Target, a urea amidohydrolase from Pseudomonadota, or possibly one domain of it: MNLTEKGTKTAKLSASDRIIYADNHLIHGPDDITAYMKGVCYDAAAYMRYLYNAKISFDQLTSISAQNWLPVFKFAEGRMWDGRNSLPGGKAIGFCRVKGMEFFHAAVAVGGTEIRAINGGLLGAGWLHPVDLRKVLTQKNPDGSFKYDGTDIFVYISNL

Starting design, a minibinder of 63 residues: MSRLSRRERRRRARREFRRTMREAREAFREAMRKNKNPATRRAIRRIYENYKRAIRRSYREAL

Folding the sequences together gives this model.
Amino acid sequence: MNLTEKGTKTAKLSASDRIIYADNHLIHGPDDITAYMKGVCYDAAAYMRYLYNAKISFDQLTSISAQNWLPVFKFAEGRMWDGRNSLPGGKAIGFCRVKGMEFFHAAVAVGGTEIRAINGGLLGAGWLHPVDLRKVLTQKNPDGSFKYDGTDIFVYISNL
Amino acid sequence: MSRLSRRERRRRARREFRRTMREAREAFREAMRKNKNPATRRAIRRIYENYKRAIRRSYREAL
């Protein structure tokens, strides 16, 4: 993805300073992630995972973009969210259509059942307005999927 | 509130299990037909296996 000047400076902080910075400015703080990077939902999630010292190199961060992040996240190797338990803070969250078995959105868990994202409509239209997934995904099907936007979706928690 | 007997609840659970498993298999076959990239096909297979596990869990909980 393309980084802004602020995004590049933040990405070059030490491993421990990146985590502190992400917590204080992007997860629990006032900053919009669009001040740090240019991209779509997958890029925003990848930038946050990089700051949290996920196994993402700086070269990957600046060379991978958009849906090409999906092989890196490996959401399908993670676990499905049950609709009840808290999401692990800082983890990438993937949204998959049951029909077509295709990922269409990614977000970052920010505490409780809340996420931050960009470009996801009701699943996070902008970074500054966190979304409570329990308030959006109110109808859980017996098979573990959720009713959403006239279809059924799975919610995955990445290992990354 | 349910007035169904234990036997009737089990019959309903078995029908729902069979229906959902059939739907999962059909979705998997369609997804595999549409996608030829090996990495994408591996992801679809893992999604399918996860989906089947969730259906089996739902069935066991309904028994």

The site centered on target strands carrying the nonpolar and aromatic side chains of C96, M101, F103, F154 and Y156, along with the acidic D152. Around them lay the target's helical A76 and E77 and loop residues including M80, V98, G100, P142, D143 and G144.

The starting binder engaged this surface mainly through helix 2. Its I44, I47 and Y48 gathered around target M101, and its R46 formed a salt bridge with target E77. Binder N50, Y51 and S58 supplied hydrogen bonds, while helix 1 contributed T20 and F28. All structures were predicted, and each outcome came from comparing computed interfaces rather than from a measurement.

## Candidate 1: A27D

With A27D in helix 1, computed binding went down from that of the starting design. The alanine had only grazed target V98 and M101. The aspartate reached target K99 and formed a salt bridge, but binder N50 lost its hydrogen bond to target Y156. The new charge pair may not have repaid that loss, or the cost of placing a carboxylate beside nonpolar residues.

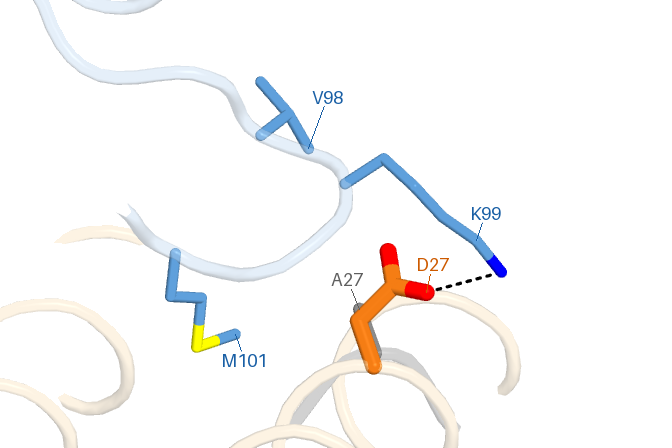
A27D near target V98, K99 and M101, with the old side chain in gray, the new one in orange and target residues in blue. Throughout, dashed lines are the polar contacts of just the one model drawn; the description keeps to bonds found in a majority of the models.

## Candidate 2: F28W

The swap F28W scored below the starting design. Both the phenylalanine and the tryptophan rested against target M101 from helix 1, so the larger ring found no additional partner. The contacts did not explain the decline.

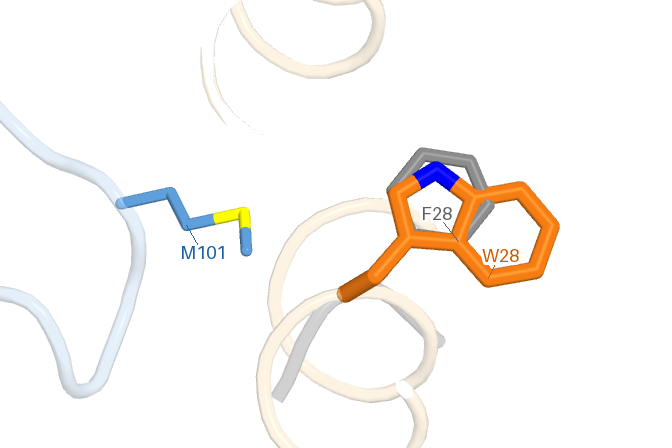
F28W beside target M101.

## Candidate 3: S58L

S58L was computed to be strongly unfavorable relative to the starting design. The serine, late in helix 2, had made a hydrogen bond to the backbone of target P142, and with leucine the binder could not be placed reliably. Leucine is bulkier and has no hydroxyl, so it probably removed a polar anchor and may also have crowded the target loop.

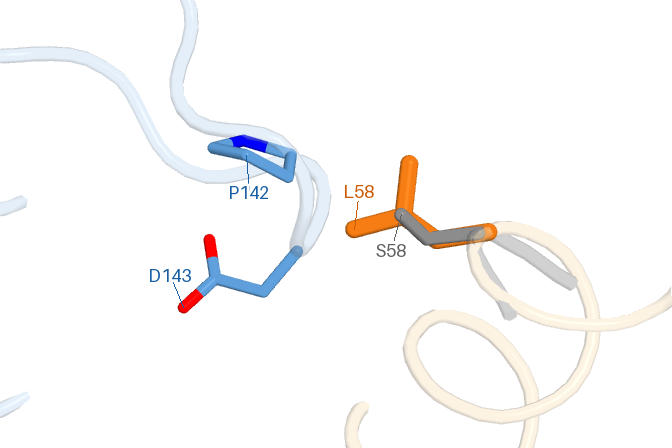
S58L laid onto the earlier design's pose, with target P142 and D143.

## Candidate 4: A27R

A27R sent computed binding far below that of the starting design. The alanine's light contact with target V98 and M101 gave way to a complex too uncertain to interpret. Since both an acidic and a basic replacement had lost ground, the likelier problem was added size or charge of either sign at this spot.

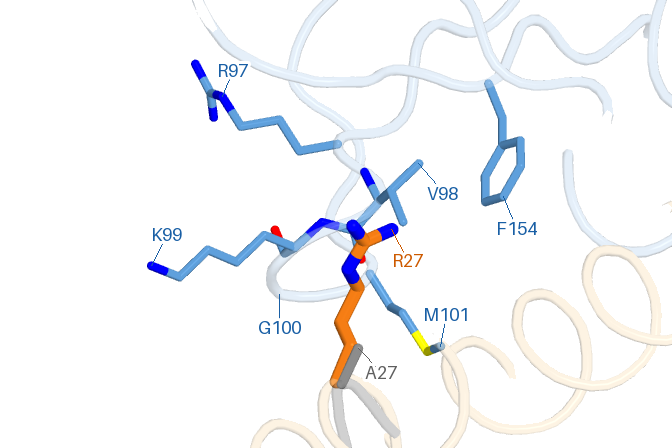
A27R superimposed on the earlier design's pose, near target V98, K99, G100 and M101.

## Candidate 5: Y51W

Computed binding went up with Y51W, and this candidate replaced the starting design as the current lead. The tyrosine in helix 2 had lain against target V98, D143 and F154 and formed a hydrogen bond with D143. Tryptophan kept all of these and also reached target M101. Its indole offers a broader nonpolar face while still carrying a hydrogen bond donor, which plausibly suited a hydrophobic patch bordered by an aspartate.

Neighboring contacts shifted too. Binder I47 traded target C96 for A76, binder F28 left target M101, and binder N50 lost its hydrogen bond to the backbone of target A76.

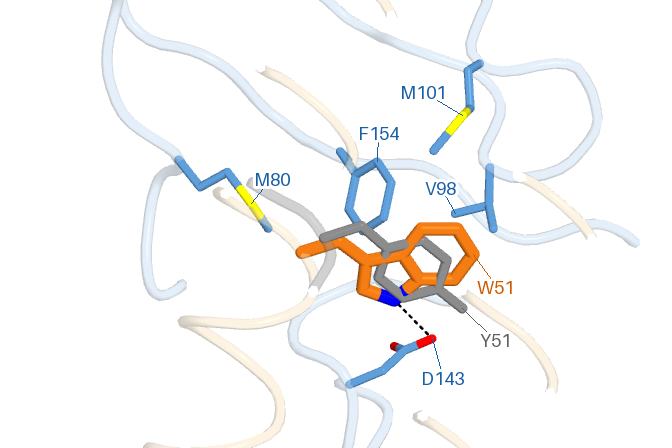
Y51W among target M80, V98, M101, D143 and F154.

## Candidate 6: I47F

Made on the W51 background, I47F scored far below the current lead. The isoleucine had sat in the middle of the interface, against target A76, M101, F103 and F154. No dependable binding arrangement emerged for phenylalanine. Both residues are hydrophobic, which suggested that shape mattered and that a long, rigid ring did not fit the space filled by a compact branched chain.

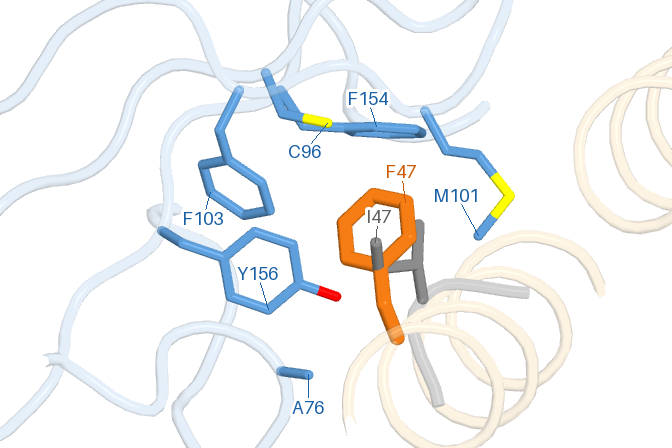
I47F with target A76, C96, M101, F103, F154 and Y156.

## Candidate 7: E23K

E23K was computed to be favorable and joined Y51W in the current lead. The glutamate in helix 1 had made no consistent contact with the target, whereas the lysine formed a salt bridge with target D152. Reversing the charge probably helped by putting a long, flexible cation within reach of a carboxylate that glutamate would have tended to repel.

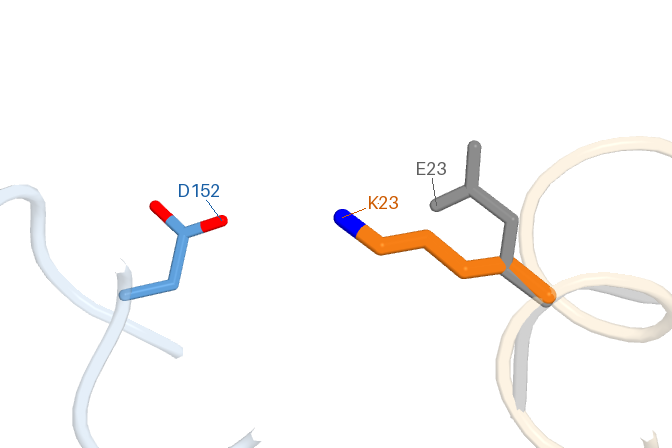
E23K and target D152.

## Candidate 8: A43Q

A43Q left computed binding essentially unchanged and was not kept. The alanine in helix 2 had brushed target A76, while the longer glutamine lay against target F103. Binder A54 also gained contact with target M80, and binder I47 lost contact with target A76. These changes may have offset one another.

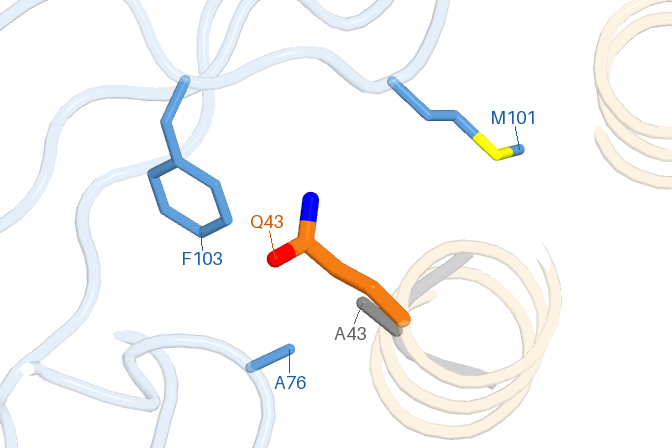
A43Q near target A76, M101 and F103.

## Candidate 9: N50H

With N50H, computed binding dropped sharply from that of the current lead. The asparagine in helix 2 had touched target M80 and Y156 and made a hydrogen bond to Y156. Histidine stayed against Y156 but bonded to the backbone of target A76 instead and no longer touched M80. Binder I47 gained contact with target Y156. The smaller amide seemed to fit this position in a way that a ring with a different bonding partner could not match.

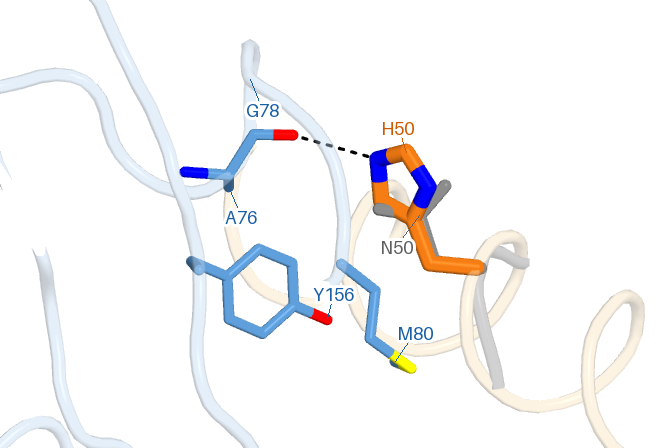
N50H among target A76, G78, M80 and Y156.

## Candidate 10: A54G

The swap A54G scored far below the current lead. The alanine had made only glancing contact with target M80, P142, D143 and G144, and glycine retained just the light touches on P142 and D143. So small a change in contacts hardly accounted for the size of the drop. Glycine's flexibility may have weakened helix 2 between binder W51 and S58, and the missing methyl may have left a gap.

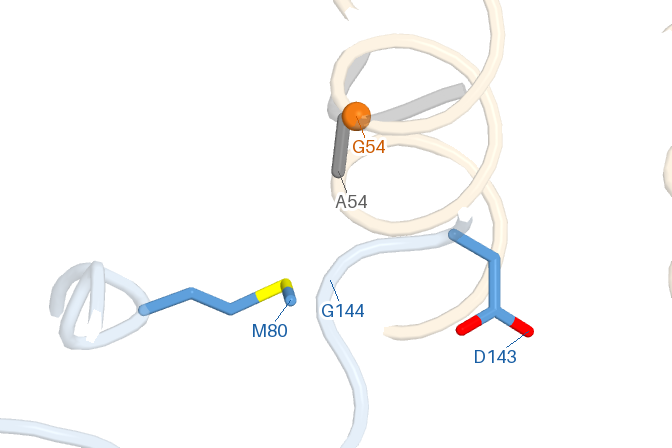
A54G facing target M80, D143 and G144.

## Candidate 11: S2A

S2A was computed to be neutral, and the current lead kept its serine. The position lay in a loop at the binder's N terminus, where neither residue had a lasting contact with the target.

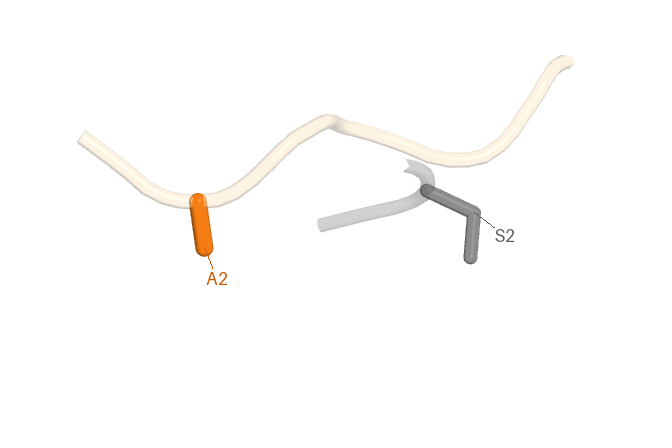
S2A, with the old binder laid onto the new pose and no target residue close enough to draw.

## Candidate 12: A39G

A39G scored about level with the current lead and was not carried forward. Neither alanine nor glycine engaged the target from this early part of helix 2. Compared with A54G, the result suggested that the cost of a glycine depended on how close it sat to the interface.

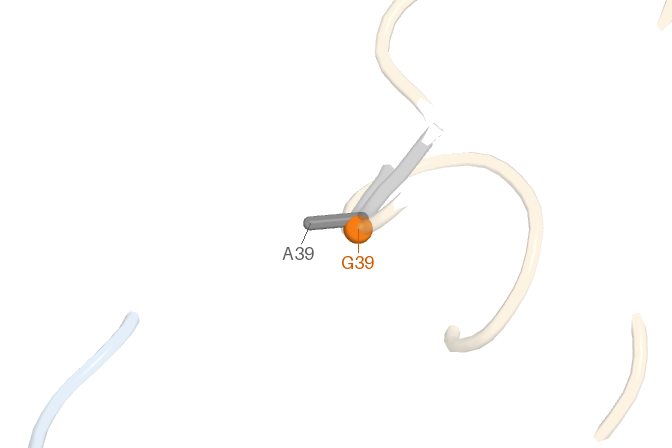
A39G, with no target residue near enough to be shown.

## Candidate 13: I55M

Computed binding fell steeply when I55M was made in the current lead. The isoleucine, one helical turn from binder W51, had leaned on target D143. The methionine variant had no trustworthy placement, so its contacts could not be read. A longer, more flexible chain may have supported the target loop less well than the branched one.

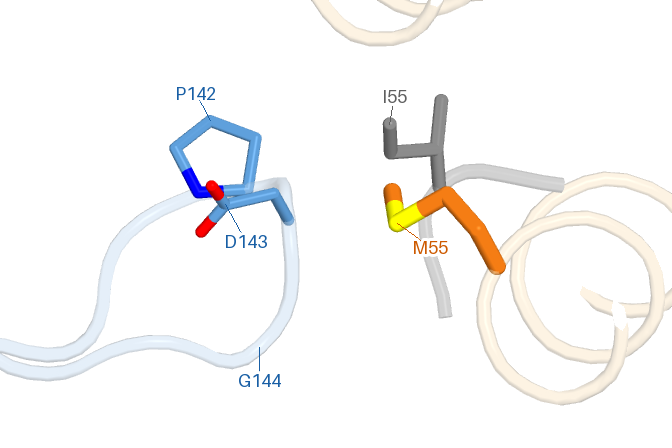
I55M beside target P142, D143 and G144.

## Candidate 14: W51Y

W51Y, which restored the original tyrosine with K23 now present, was computed to be highly unfavorable. Tyrosine held on to target V98, D143 and F154 and to the hydrogen bond with D143, but lost target M101. Elsewhere, binder F28 and I47 regained target M101 and C96, respectively, and binder A31 met target G100. Those gains did not compensate, supporting the inference that one broad ring spanning the patch was worth more.

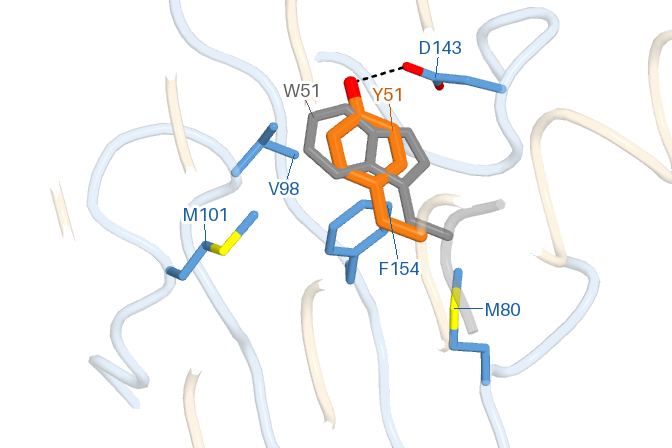
W51Y with target M80, V98, M101, D143 and F154.

## Candidate 15: A24V

The A24V candidate scored far below the current lead. The alanine in helix 1 had just reached target M101, and with valine the prediction settled on no convincing complex. A light contact need not mean spare room: the two extra methyl groups may have crowded the target or disturbed the fit between the binder's helices.

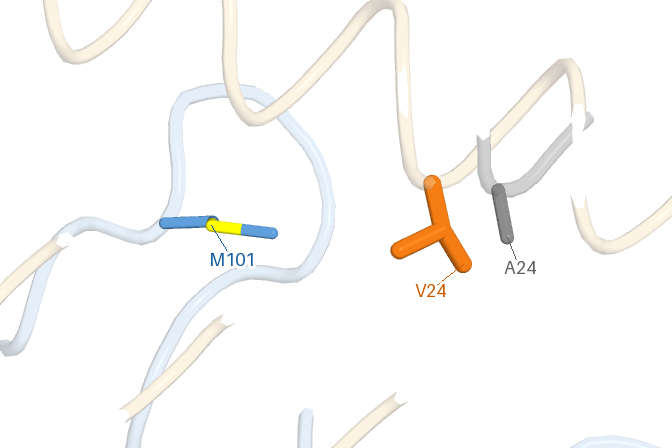
A24V next to target M101.

## Candidate 16: A31E

Computed binding held steady with A31E, and the swap was not retained. The alanine in helix 1 had rested on target M101, while glutamate touched both M101 and G100. It formed no salt bridge, and its charged end could presumably remain in water at the rim of the site.

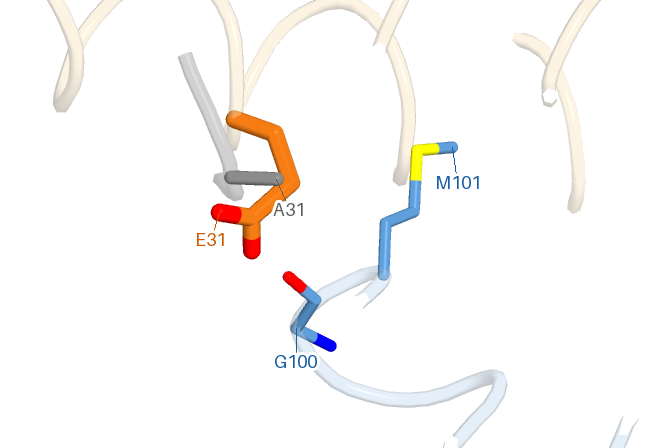
A31E alongside target G100 and M101.

## Candidate 17: E16K

E16K made no appreciable difference to computed binding, so the current lead stood. The glutamate in helix 1 had skimmed target P142, and lysine made fuller contact with it. Unlike the same charge reversal at binder position 23, this one found no acidic partner, which may explain why it brought no gain.

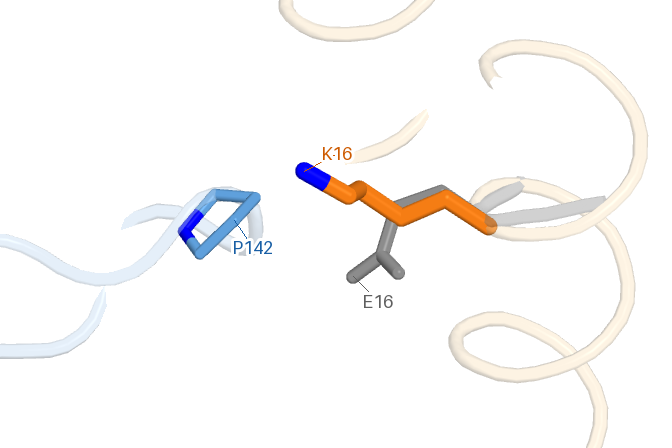
E16K near target P142.

## Candidate 18: W51H

W51H took computed binding far below that of the current lead. Histidine preserved the hydrogen bond to target D143 and the contacts with D143 and F154, but lost target V98 and M101. All three residues tried here bonded to D143, so tryptophan's advantage most likely came from its wider nonpolar coverage.

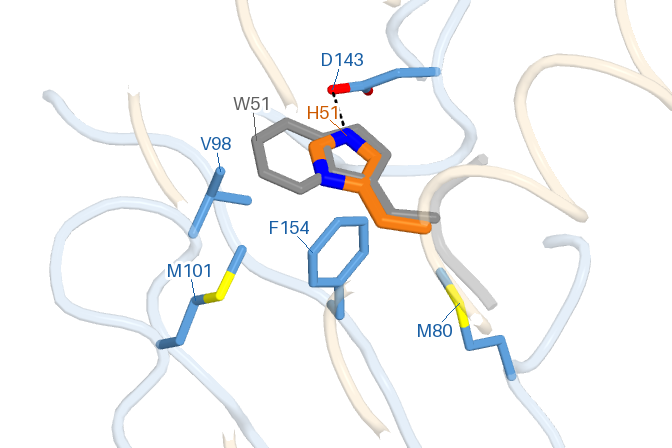
W51H among target M80, V98, M101, D143 and F154.

## The final design and what the target favored

The best design was candidate 7, which carried Y51W and E23K: MSRLSRRERRRRARREFRRTMRKAREAFREAMRKNKNPATRRAIRRIYENWKRAIRRSYREAL

It scored far above the starting design, and its interface was predicted with confidence.

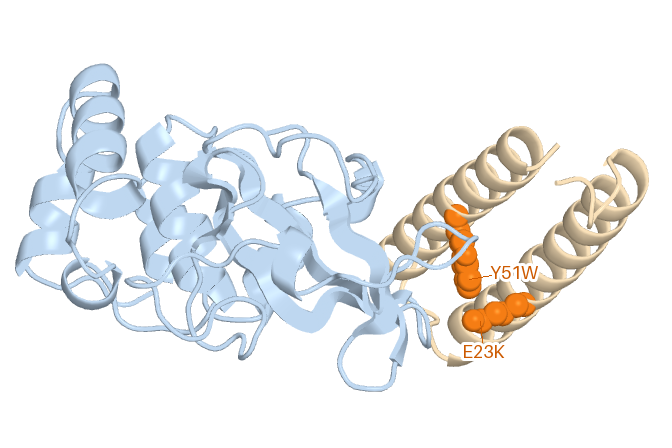
The whole final complex, with the target in pale blue, the binder in pale orange and the side chains changed by E23K and Y51W as orange spheres.

The predictions favored a closely fitted hydrophobic center on binder helix 2. Tryptophan at position 51 covered target V98, M101 and F154 while bonding to D143, and the compact, branched I47 met target A76, M101, F103 and F154. Binder I55 was preferred to methionine against target D143. Binder I44 and Y48 on target M101, T20 on target D143, and R46 on target A76 and E77 also belonged to the interface, but were never varied.

Around that center, the predictions favored polar side chains with specific partners: a lysine at binder position 23 for target D152, an asparagine at 50 for target Y156, and a serine at 58 for the backbone of target P142. Alanine was preferred at binder positions 24, 27 and 54, even though it touched the target only lightly.

In computed binding, the things to avoid in the binder were smaller rings at 51, phenylalanine at 47, histidine at 50, leucine at 58, added bulk at 24 or 28, charged residues at 27 and glycine at 54. Binder positions 2, 16, 31, 39 and 43 each tolerated the one swap tried, and extra contact at the rim did not by itself raise predicted binding.